# Recognition of Tum1 by a minibinder

A phenylalanine on a loop, three positions along from a lysine, gives this site its character by placing an oily ring close to a positive charge. The target is the probable 3-mercaptopyruvate sulfurtransferase Tum1 of Schizosaccharomyces pombe, and its partner is an 80-residue minibinder. Nothing here is measured experimentally; structures and binding effects alike are computational predictions.

Target sequence: MFSVGKKISFILPIKGVLQKLKDNAQKTVLLDATWYLPTDTKNGKKEYLESRLPGAQYFDIDEAKDHKNPLPHMLPPADEFASYVGKLGIDRNTNVIIYDRKGFFSSPRVFWTFKVFGHEHVFLFPNAFNAWKTEGLELETGEPRTPKPVVYEGAKLNKDLVASFDDIVKVIESPDAAGVHIVDARAHERFLGNVPESRPGLASGHIPTSINIPFTETTAAGITAPKPEEDLEKVFSSHGLTDKSVPIITSCGSGVTASVLFAALKECGFKDVRVYDESWSGYGKRANEDSSLLATGP

Starting binder: DKYVRIRISGVDPELLRKFAEEVQRIAEKYGVKVEIYVDGDTIEITLRGLSEDTAEWLIWELRFLAYELGIKVEVEFRKE

The two are predicted to dock like this:
Amino acid sequence: MFSVGKKISFILPIKGVLQKLKDNAQKTVLLDATWYLPTDTKNGKKEYLESRLPGAQYFDIDEAKDHKNPLPHMLPPADEFASYVGKLGIDRNTNVIIYDRKGFFSSPRVFWTFKVFGHEHVFLFPNAFNAWKTEGLELETGEPRTPKPVVYEGAKLNKDLVASFDDIVKVIESPDAAGVHIVDARAHERFLGNVPESRPGLASGHIPTSINIPFTETTAAGITAPKPEEDLEKVFSSHGLTDKSVPIITSCGSGVTASVLFAALKECGFKDVRVYDESWSGYGKRANEDSSLLATGP
Amino acid sequence: DKYVRIRISGVDPELLRKFAEEVQRIAEKYGVKVEIYVDGDTIEITLRGLSEDTAEWLIWELRFLAYELGIKVEVEFRKE
Repeated sequence: MFSVGKKISFILPIKGVLQKLKDNAQKTVLLDATWYLPTDTKNGKKEYLESRLPGAQYFDIDEAKDHKNPLPHMLPPADEFASYVGKLGIDRNTNVIIYDRKGFFSSPRVFWTFKVFGHEHVFLFPNAFNAWKTEGLELETGEPRTPKPVVYEGAKLNKDLVASFDDIVKVIESPDAAGVHIVDARAHERFLGNVPESRPGLASGHIPTSINIPFTETTAAGITAPKPEEDLEKVFSSHGLTDKSVPIITSCGSGVTASVLFAALKECGFKDVRVYDESWSGYGKRANEDSSLLATGP
Repeated sequence: DKYVRIRISGVDPELLRKFAEEVQRIAEKYGVKVEIYVDGDTIEITLRGLSEDTAEWLIWELRFLAYELGIKVEVEFRKE
């Protein structure tokens, strides 16, 4: 028996996770992608070293980045991505299941990163620790398992999933012809330009033509999981996003919460979604130097 | 009775007002009562009528909001 017309979801409940972990036909690696705000007292790597889902490897967003770019969290070069994940025991045929301790906060960024480099067997496991505990399963403690490094072949940036600054400029210069929605995941007051940015040199406001959907509108309470698909569709339609064939570019402060929107949109069947990796960290500097790039207010 | 308390000082009054407005919107989403007290340049916001699970979720969301707005906050959860 199968569901006619239902798409296969990349967001897995615990039973789907357990099924893939038991499957001998294809290797599965769990990734702990826990990342906290700089002002948070918690540290994702420290927590991973104390306990984790059995066999999980840690994916460090602050390590797996373009170290030559001063902007935060920029995608690494493809060869550096390949080297990084290969050291975690991940090759192109590996099922990768990504969780974070918050539930649905930083794991979508890592999900997007894998998709960008052409990894198709990648999945999200929201609310992982609570689901694990409820199933009566034990965490792994002590020294993390050391994976056998493998070669990751064929990592290549998929430009259909990444927006550049030039892509943004094309949209704002010809909004009717572009037919693209730019969606800002930041808090409403930052979008309006009503509060100063915490980092110096960034303009206060938003990309002209963009709409604001703070990423928490798409998550369950506590950011533990995405909202159910039906509720996500209501959120998007209330902001005018009803035609699933229209291209969307998501943005935020540095690309992390824009990836939450990316995952939520893809779950709802939006076909053409890209993340603007620079986000406000890069754009805001340019908008501070060129007011034609800046909008404020609703 | 359980409550979350947020204490903020040394913040521009306009920014503080906007923060308090956003706190009220978040609290309404969870069905939580909000009490706001102002003493000079210090504001104290107390959120009542919540479970421990709701408090955990609210604290994180409020700290995220504070981070986004560049506000330093002291957050406390207590059982009376």

Each mutant is made from the baseline, meaning the best design so far. All substitutions are in the binder.

## The aromatic face of helix 2

The first mutant combines W60M and F64W on the binder's second helix. The starting design has no reliable placement on the target, so the partners of Trp60 and Phe64 are unknown. Predicted binding stays equally poor, and the mutant is no easier to place.

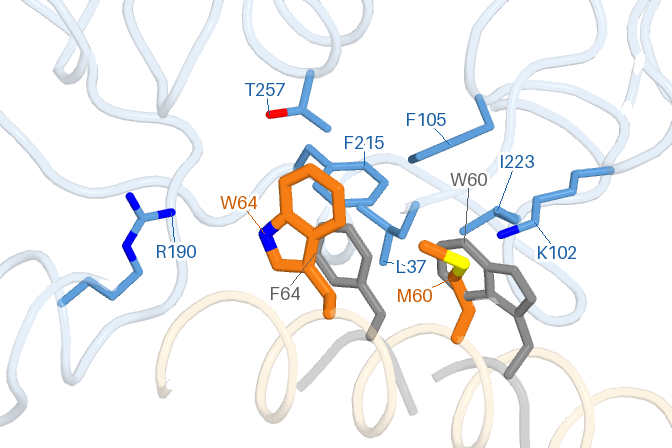
W60M and F64W, with old side chains in gray, new ones in orange and target residues, including Leu37, Phe105 and Phe215, in blue. Throughout, dashed lines are the polar contacts of just the one model drawn; some don't hold up in repeat predictions, and the text doesn't count them.

W57F and W60L shrink two tryptophans on the same helix, neither with known contacts. Predicted binding is unchanged, and the binder's position remains uncertain.

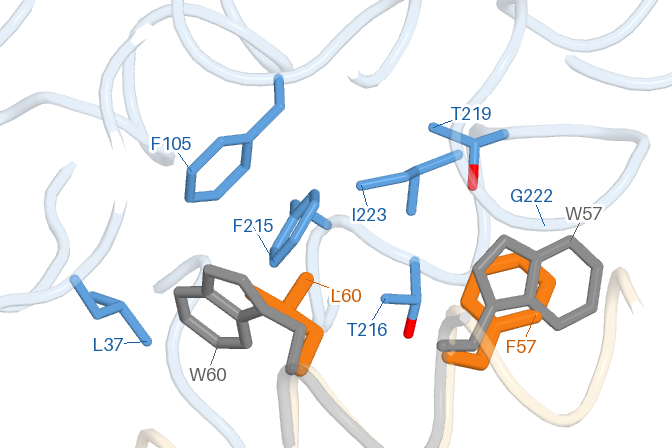
W57F and W60L near target Phe105, Phe215 and Ile223, with the old binder superimposed on the new pose.

W60L next appears with E22Q, which removes a charge from helix 1, and D53E, which lengthens an acid on helix 2. The combination is expected neither to help nor to hurt. No dependable interface emerges, and the starting design remains the baseline.

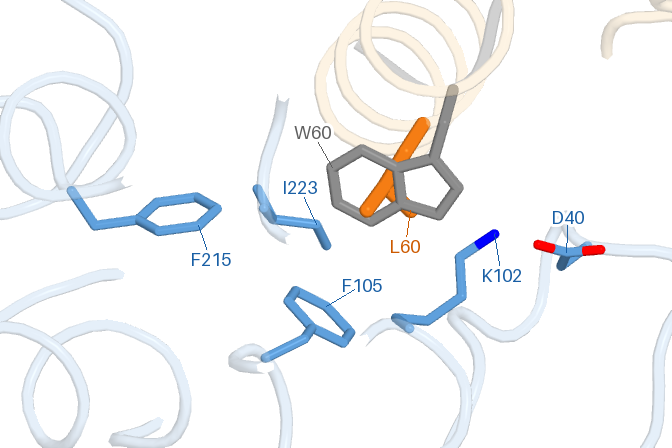
W60L beside target Asp40, Lys102, Phe105, Phe215 and Ile223.

W60F alone trades the double ring of Trp60 for a single one. It is predicted to improve binding and enters the baseline. The binder now adopts a defined position, with Phe60 against target Tyr36, Lys102, Phe105 and Ile223. A phenyl ring plausibly fits where tryptophan is too bulky, while offering a flat face that leucine and methionine lack, although those two were tried only alongside other substitutions.

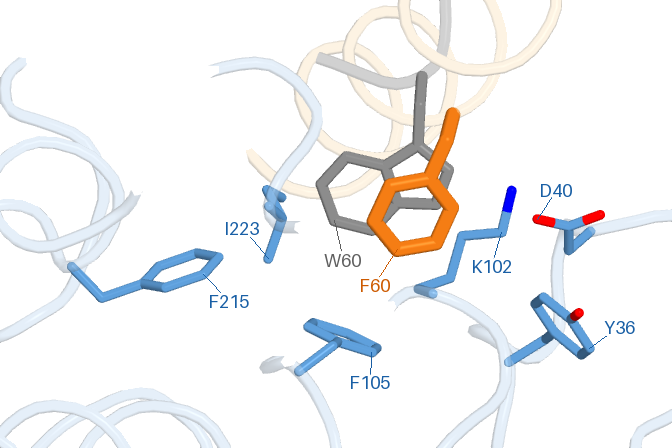
W60F among target Tyr36, Lys102, Phe105 and Ile223.

## Helices 1 and 2 together

L15I, K18M and F60L alter both helices. In the baseline, Leu15 rests on target Val195, Lys18 forms a salt bridge with target Glu189, and Phe60 lies against the Phe105 patch. Predicted binding is reduced, and the mutant is set aside. It has no trustworthy pose, perhaps through loss of the ring or the charge pair, but the three effects cannot be separated.

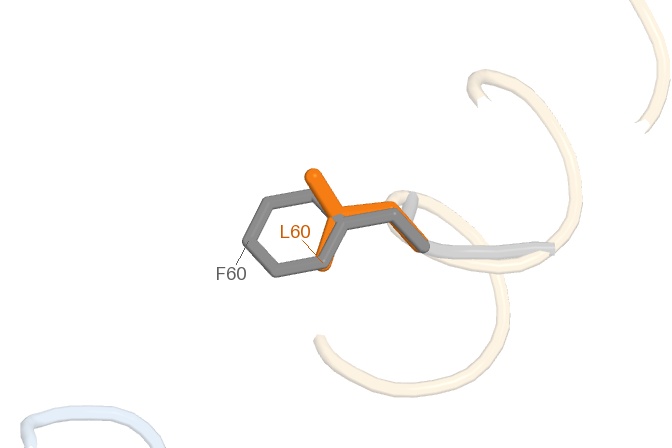
F60L, with the old binder overlaid on the new pose and no target residue near enough to draw.

Q24I changes a helix 1 residue with no lasting target contact, while F64W enlarges a ring that meets target Leu37, Phe105, Phe215 and Thr257. Predicted binding is about the same, so the baseline stands. The mutant's placement is uncertain, leaving no new contacts to interpret.

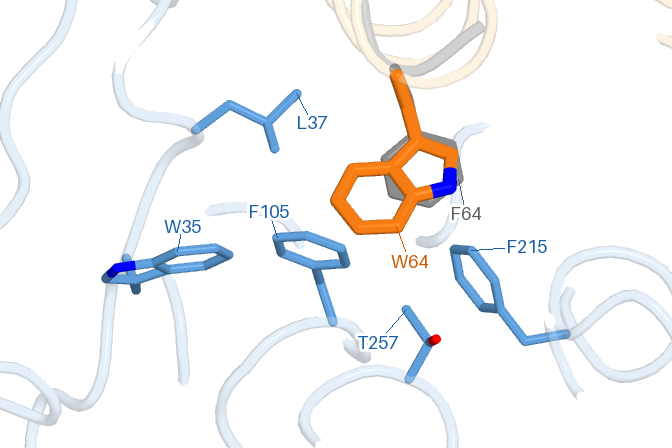
F64W with target Trp35, Leu37, Phe105, Phe215 and Thr257.

The next mutant repeats Q24I and F64W and adds T54L and E61Y on helix 2. Thr54 has no regular partner, and Glu61 only grazes target Gly222 and Ile223. Predicted binding is greatly improved, and all four substitutions are carried forward.

Tyr61 now lies on target Thr216, and Trp64 spans target Leu37, Arg186, Ala187, Phe215 and Thr216. Neither Ile24 nor Leu54 engages the target. Because Q24I and F64W brought no gain as a pair, a reasonable inference is that Tyr61, one helical turn from Trp64, helps seat the larger ring and extends the buried surface.

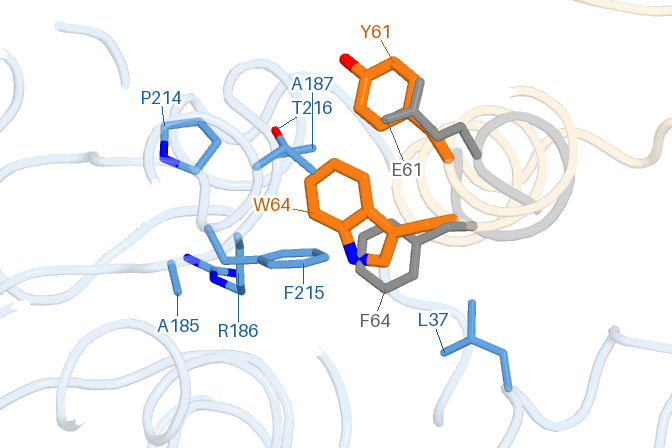
E61Y and F64W near target Leu37, Arg186, Ala187, Phe215 and Thr216.

## The margins of the helices

E22L replaces an acid on helix 1, and L54T restores the original threonine. Neither Glu22 nor Leu54 touches the target consistently. The pair is predicted to impair binding and is dropped. The new side chains also lack steady partners, so their contacts do not explain the loss.

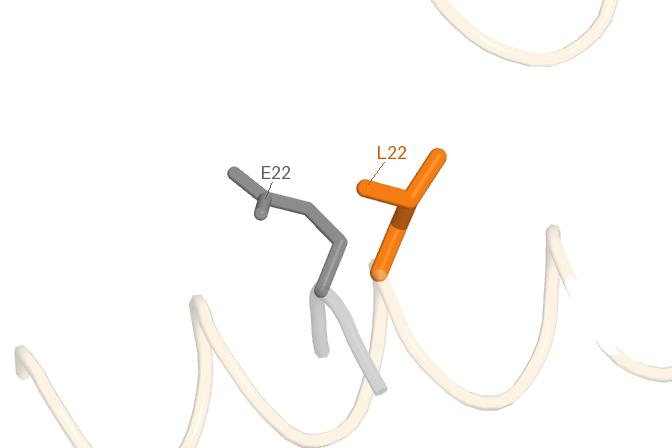
E22L, with no target residue within drawing distance.

L54T is then made alone, again removing a leucine with no target partner. Predicted binding is essentially unchanged, and Leu54 stays. Thr54 makes no lasting contact, though elsewhere binder Asp53 gains a salt bridge to target Lys102 as Phe60 loses its packing there.

This result points to E22L as the likely liability in the preceding mutant. It also supports a role for Tyr61, the only difference between this sequence and the earlier mutant carrying Q24I and F64W.

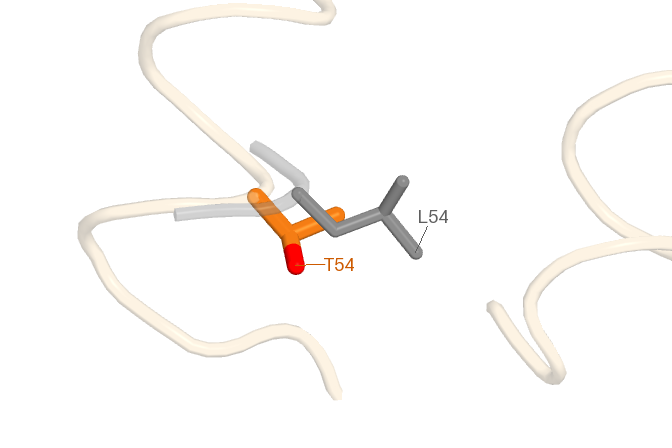
L54T, with no target residue close enough to show.

T46V on strand 3 accompanies D53Y and E56D on helix 2. Thr46 has no stable contact, Asp53 brushes target Asn130, and Glu56 just reaches target Lys42. The set leaves predicted binding about level and is not retained. Tyr53 hydrogen-bonds to target Asn127 and leans on Asn130, while Asp56 pairs with target Lys42 and Lys102. These gains may be offset by lost packing, including that of binder Trp64 on target Arg186 and binder Tyr67 on target Pro38.

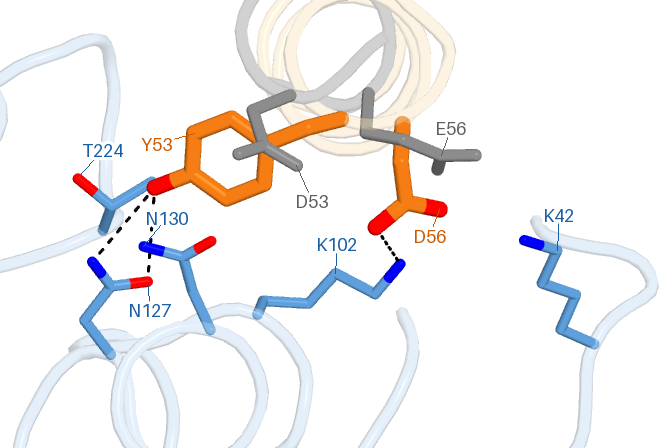
D53Y and E56D with target Lys42, Lys102, Asn127, Asn130 and Thr224.

G40N, in a binder loop, is paired with L54T. Neither Gly40 nor Leu54 has a persistent target partner. Little change in binding is predicted, and the baseline is kept. The new residues stay out of the interface, and shifts elsewhere, such as a salt bridge from binder Asp53 to target Lys133, bring no apparent net benefit.

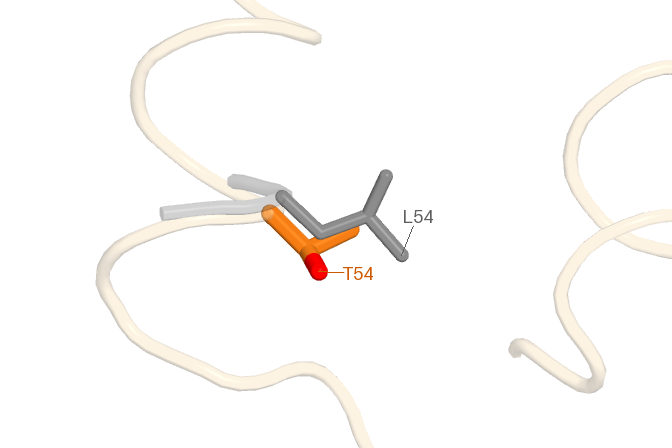
The L54T substitution, with no target residue in drawing range.

## Helix 2 and the strands

F60E puts an acid in place of the ring lying on target Lys102 and Phe105, and L69I reshapes a helix 2 residue that touches target Glu189. Together they are expected to hurt binding severely, and both are discarded. The binder can no longer be placed with confidence. Although glutamate could in principle pair with the lysine, burying a charge against Phe105 is probably costly. A contribution from L69I cannot be excluded.

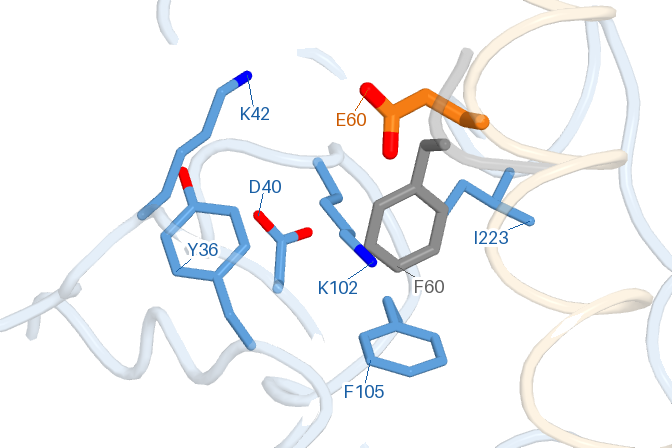
F60E near target Tyr36, Asp40, Lys102 and Phe105.

T42K on strand 3 and V75I on strand 4 replace residues with no sustained target contact. Predicted binding is improved, and this mutant becomes the baseline. Neither new side chain engages the target. Elsewhere, binder Leu15 gains packing on target Glu189, and binder Glu68 loses packing on target Arg190. The contacts offer no clear explanation, though an effect on the binder's own fold is possible.

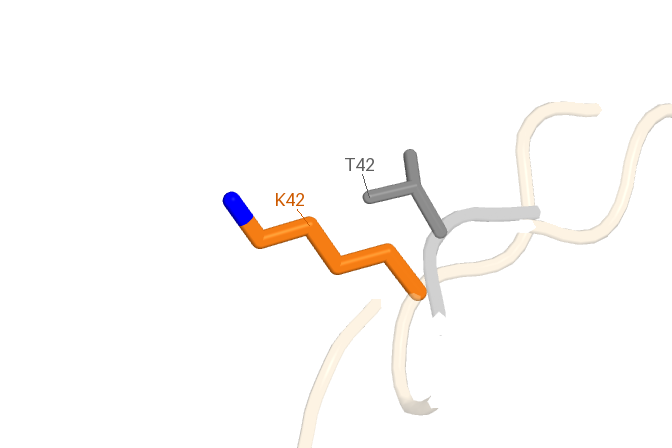
T42K, with no target residue near enough to appear.

## The rim around binder position 53

D53Y is now made alone, replacing an aspartate that lightly touches target Asn130 and Gly222. It is predicted to impair binding sharply, so Asp53 stays. The tyrosine packs against target Thr224 and hydrogen-bonds to it, but binder Leu15, Tyr30 and Trp64 lose their respective contacts with target Glu189, Ala221 and Arg186. The bulky ring may secure its own contact by shifting the rest of the binder.

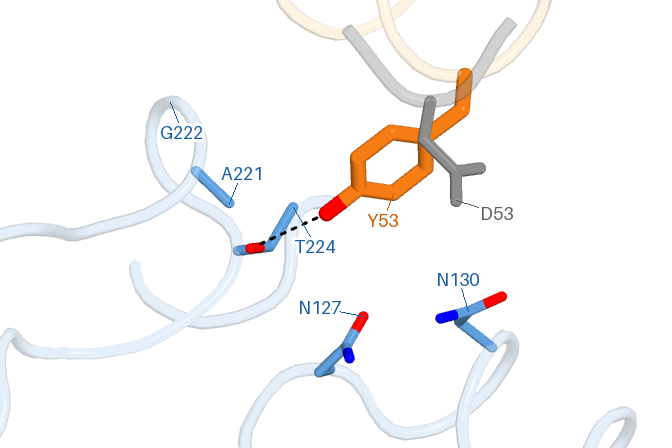
D53Y with target Asn127, Asn130, Ala221, Gly222 and Thr224.

Another mutant couples D53Y with L69M, changing the same lightly engaged aspartate and the leucine that rests on target Glu189. Predicted binding is reduced, and neither substitution is kept. Met69 preserves the Glu189 contact, while Tyr53 lies against target Gly222 and Ile223 and hydrogen-bonds to the Gly222 backbone. Binder Leu15 and Tyr30 again lose Glu189 and Ala221. Tyr53 finds different partners in each mutant and was tolerated alongside T46V and E56D on the earlier baseline, so its cost seems to depend on context.

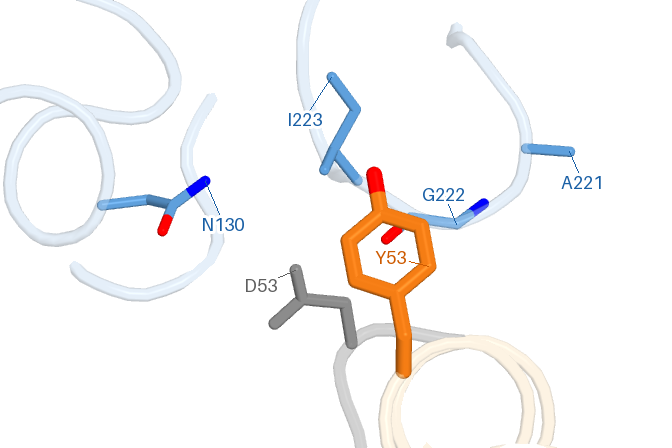
D53Y beside target Asn130, Ala221, Gly222 and Ile223.

## The assembled interface

The best design carries Q24I, T42K, T54L, W60F, E61Y, F64W and V75I. Its predicted binding is far better than that of the starting design, and its interface is modelled with confidence.

Final binder: DKYVRIRISGVDPELLRKFAEEVIRIAEKYGVKVEIYVDGDKIEITLRGLSEDLAEWLIFYLRWLAYELGIKVEIEFRKE

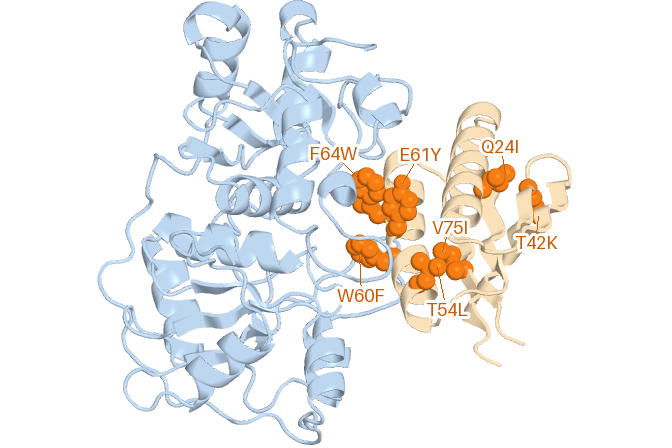
The whole final complex, with the target in pale blue, the binder in pale orange and side chains that differ from the start as orange spheres.

The predictions favor a binder that presents a row of aromatic side chains along helix 2. Phenylalanine is the preferred residue among those tried at position 60, facing target Lys102 and Phe105. Tyr61 and Trp64 are favored together, covering the surface around target Phe215 and Thr216. Binder Trp57 extends the row toward target Ala221 and Gly222, and Tyr67 toward target Leu37, Pro38 and Thr39, although neither is tested alone.

Complementary charges border this row in the model, with binder Lys18 pairing with target Glu189 and binder Glu68 with target Arg190. Binder Leu15, Tyr30 and Leu69 add packing at the edges.

The predictions argue against tyrosine as a lone substitution for the small acid at position 53. Less directly, they disfavor leucine at 22 and combinations that replace the ring at 60 with an aliphatic or acidic side chain. They favor preserving the aromatic row and its bordering contacts over adding a hydrogen bond at the rim.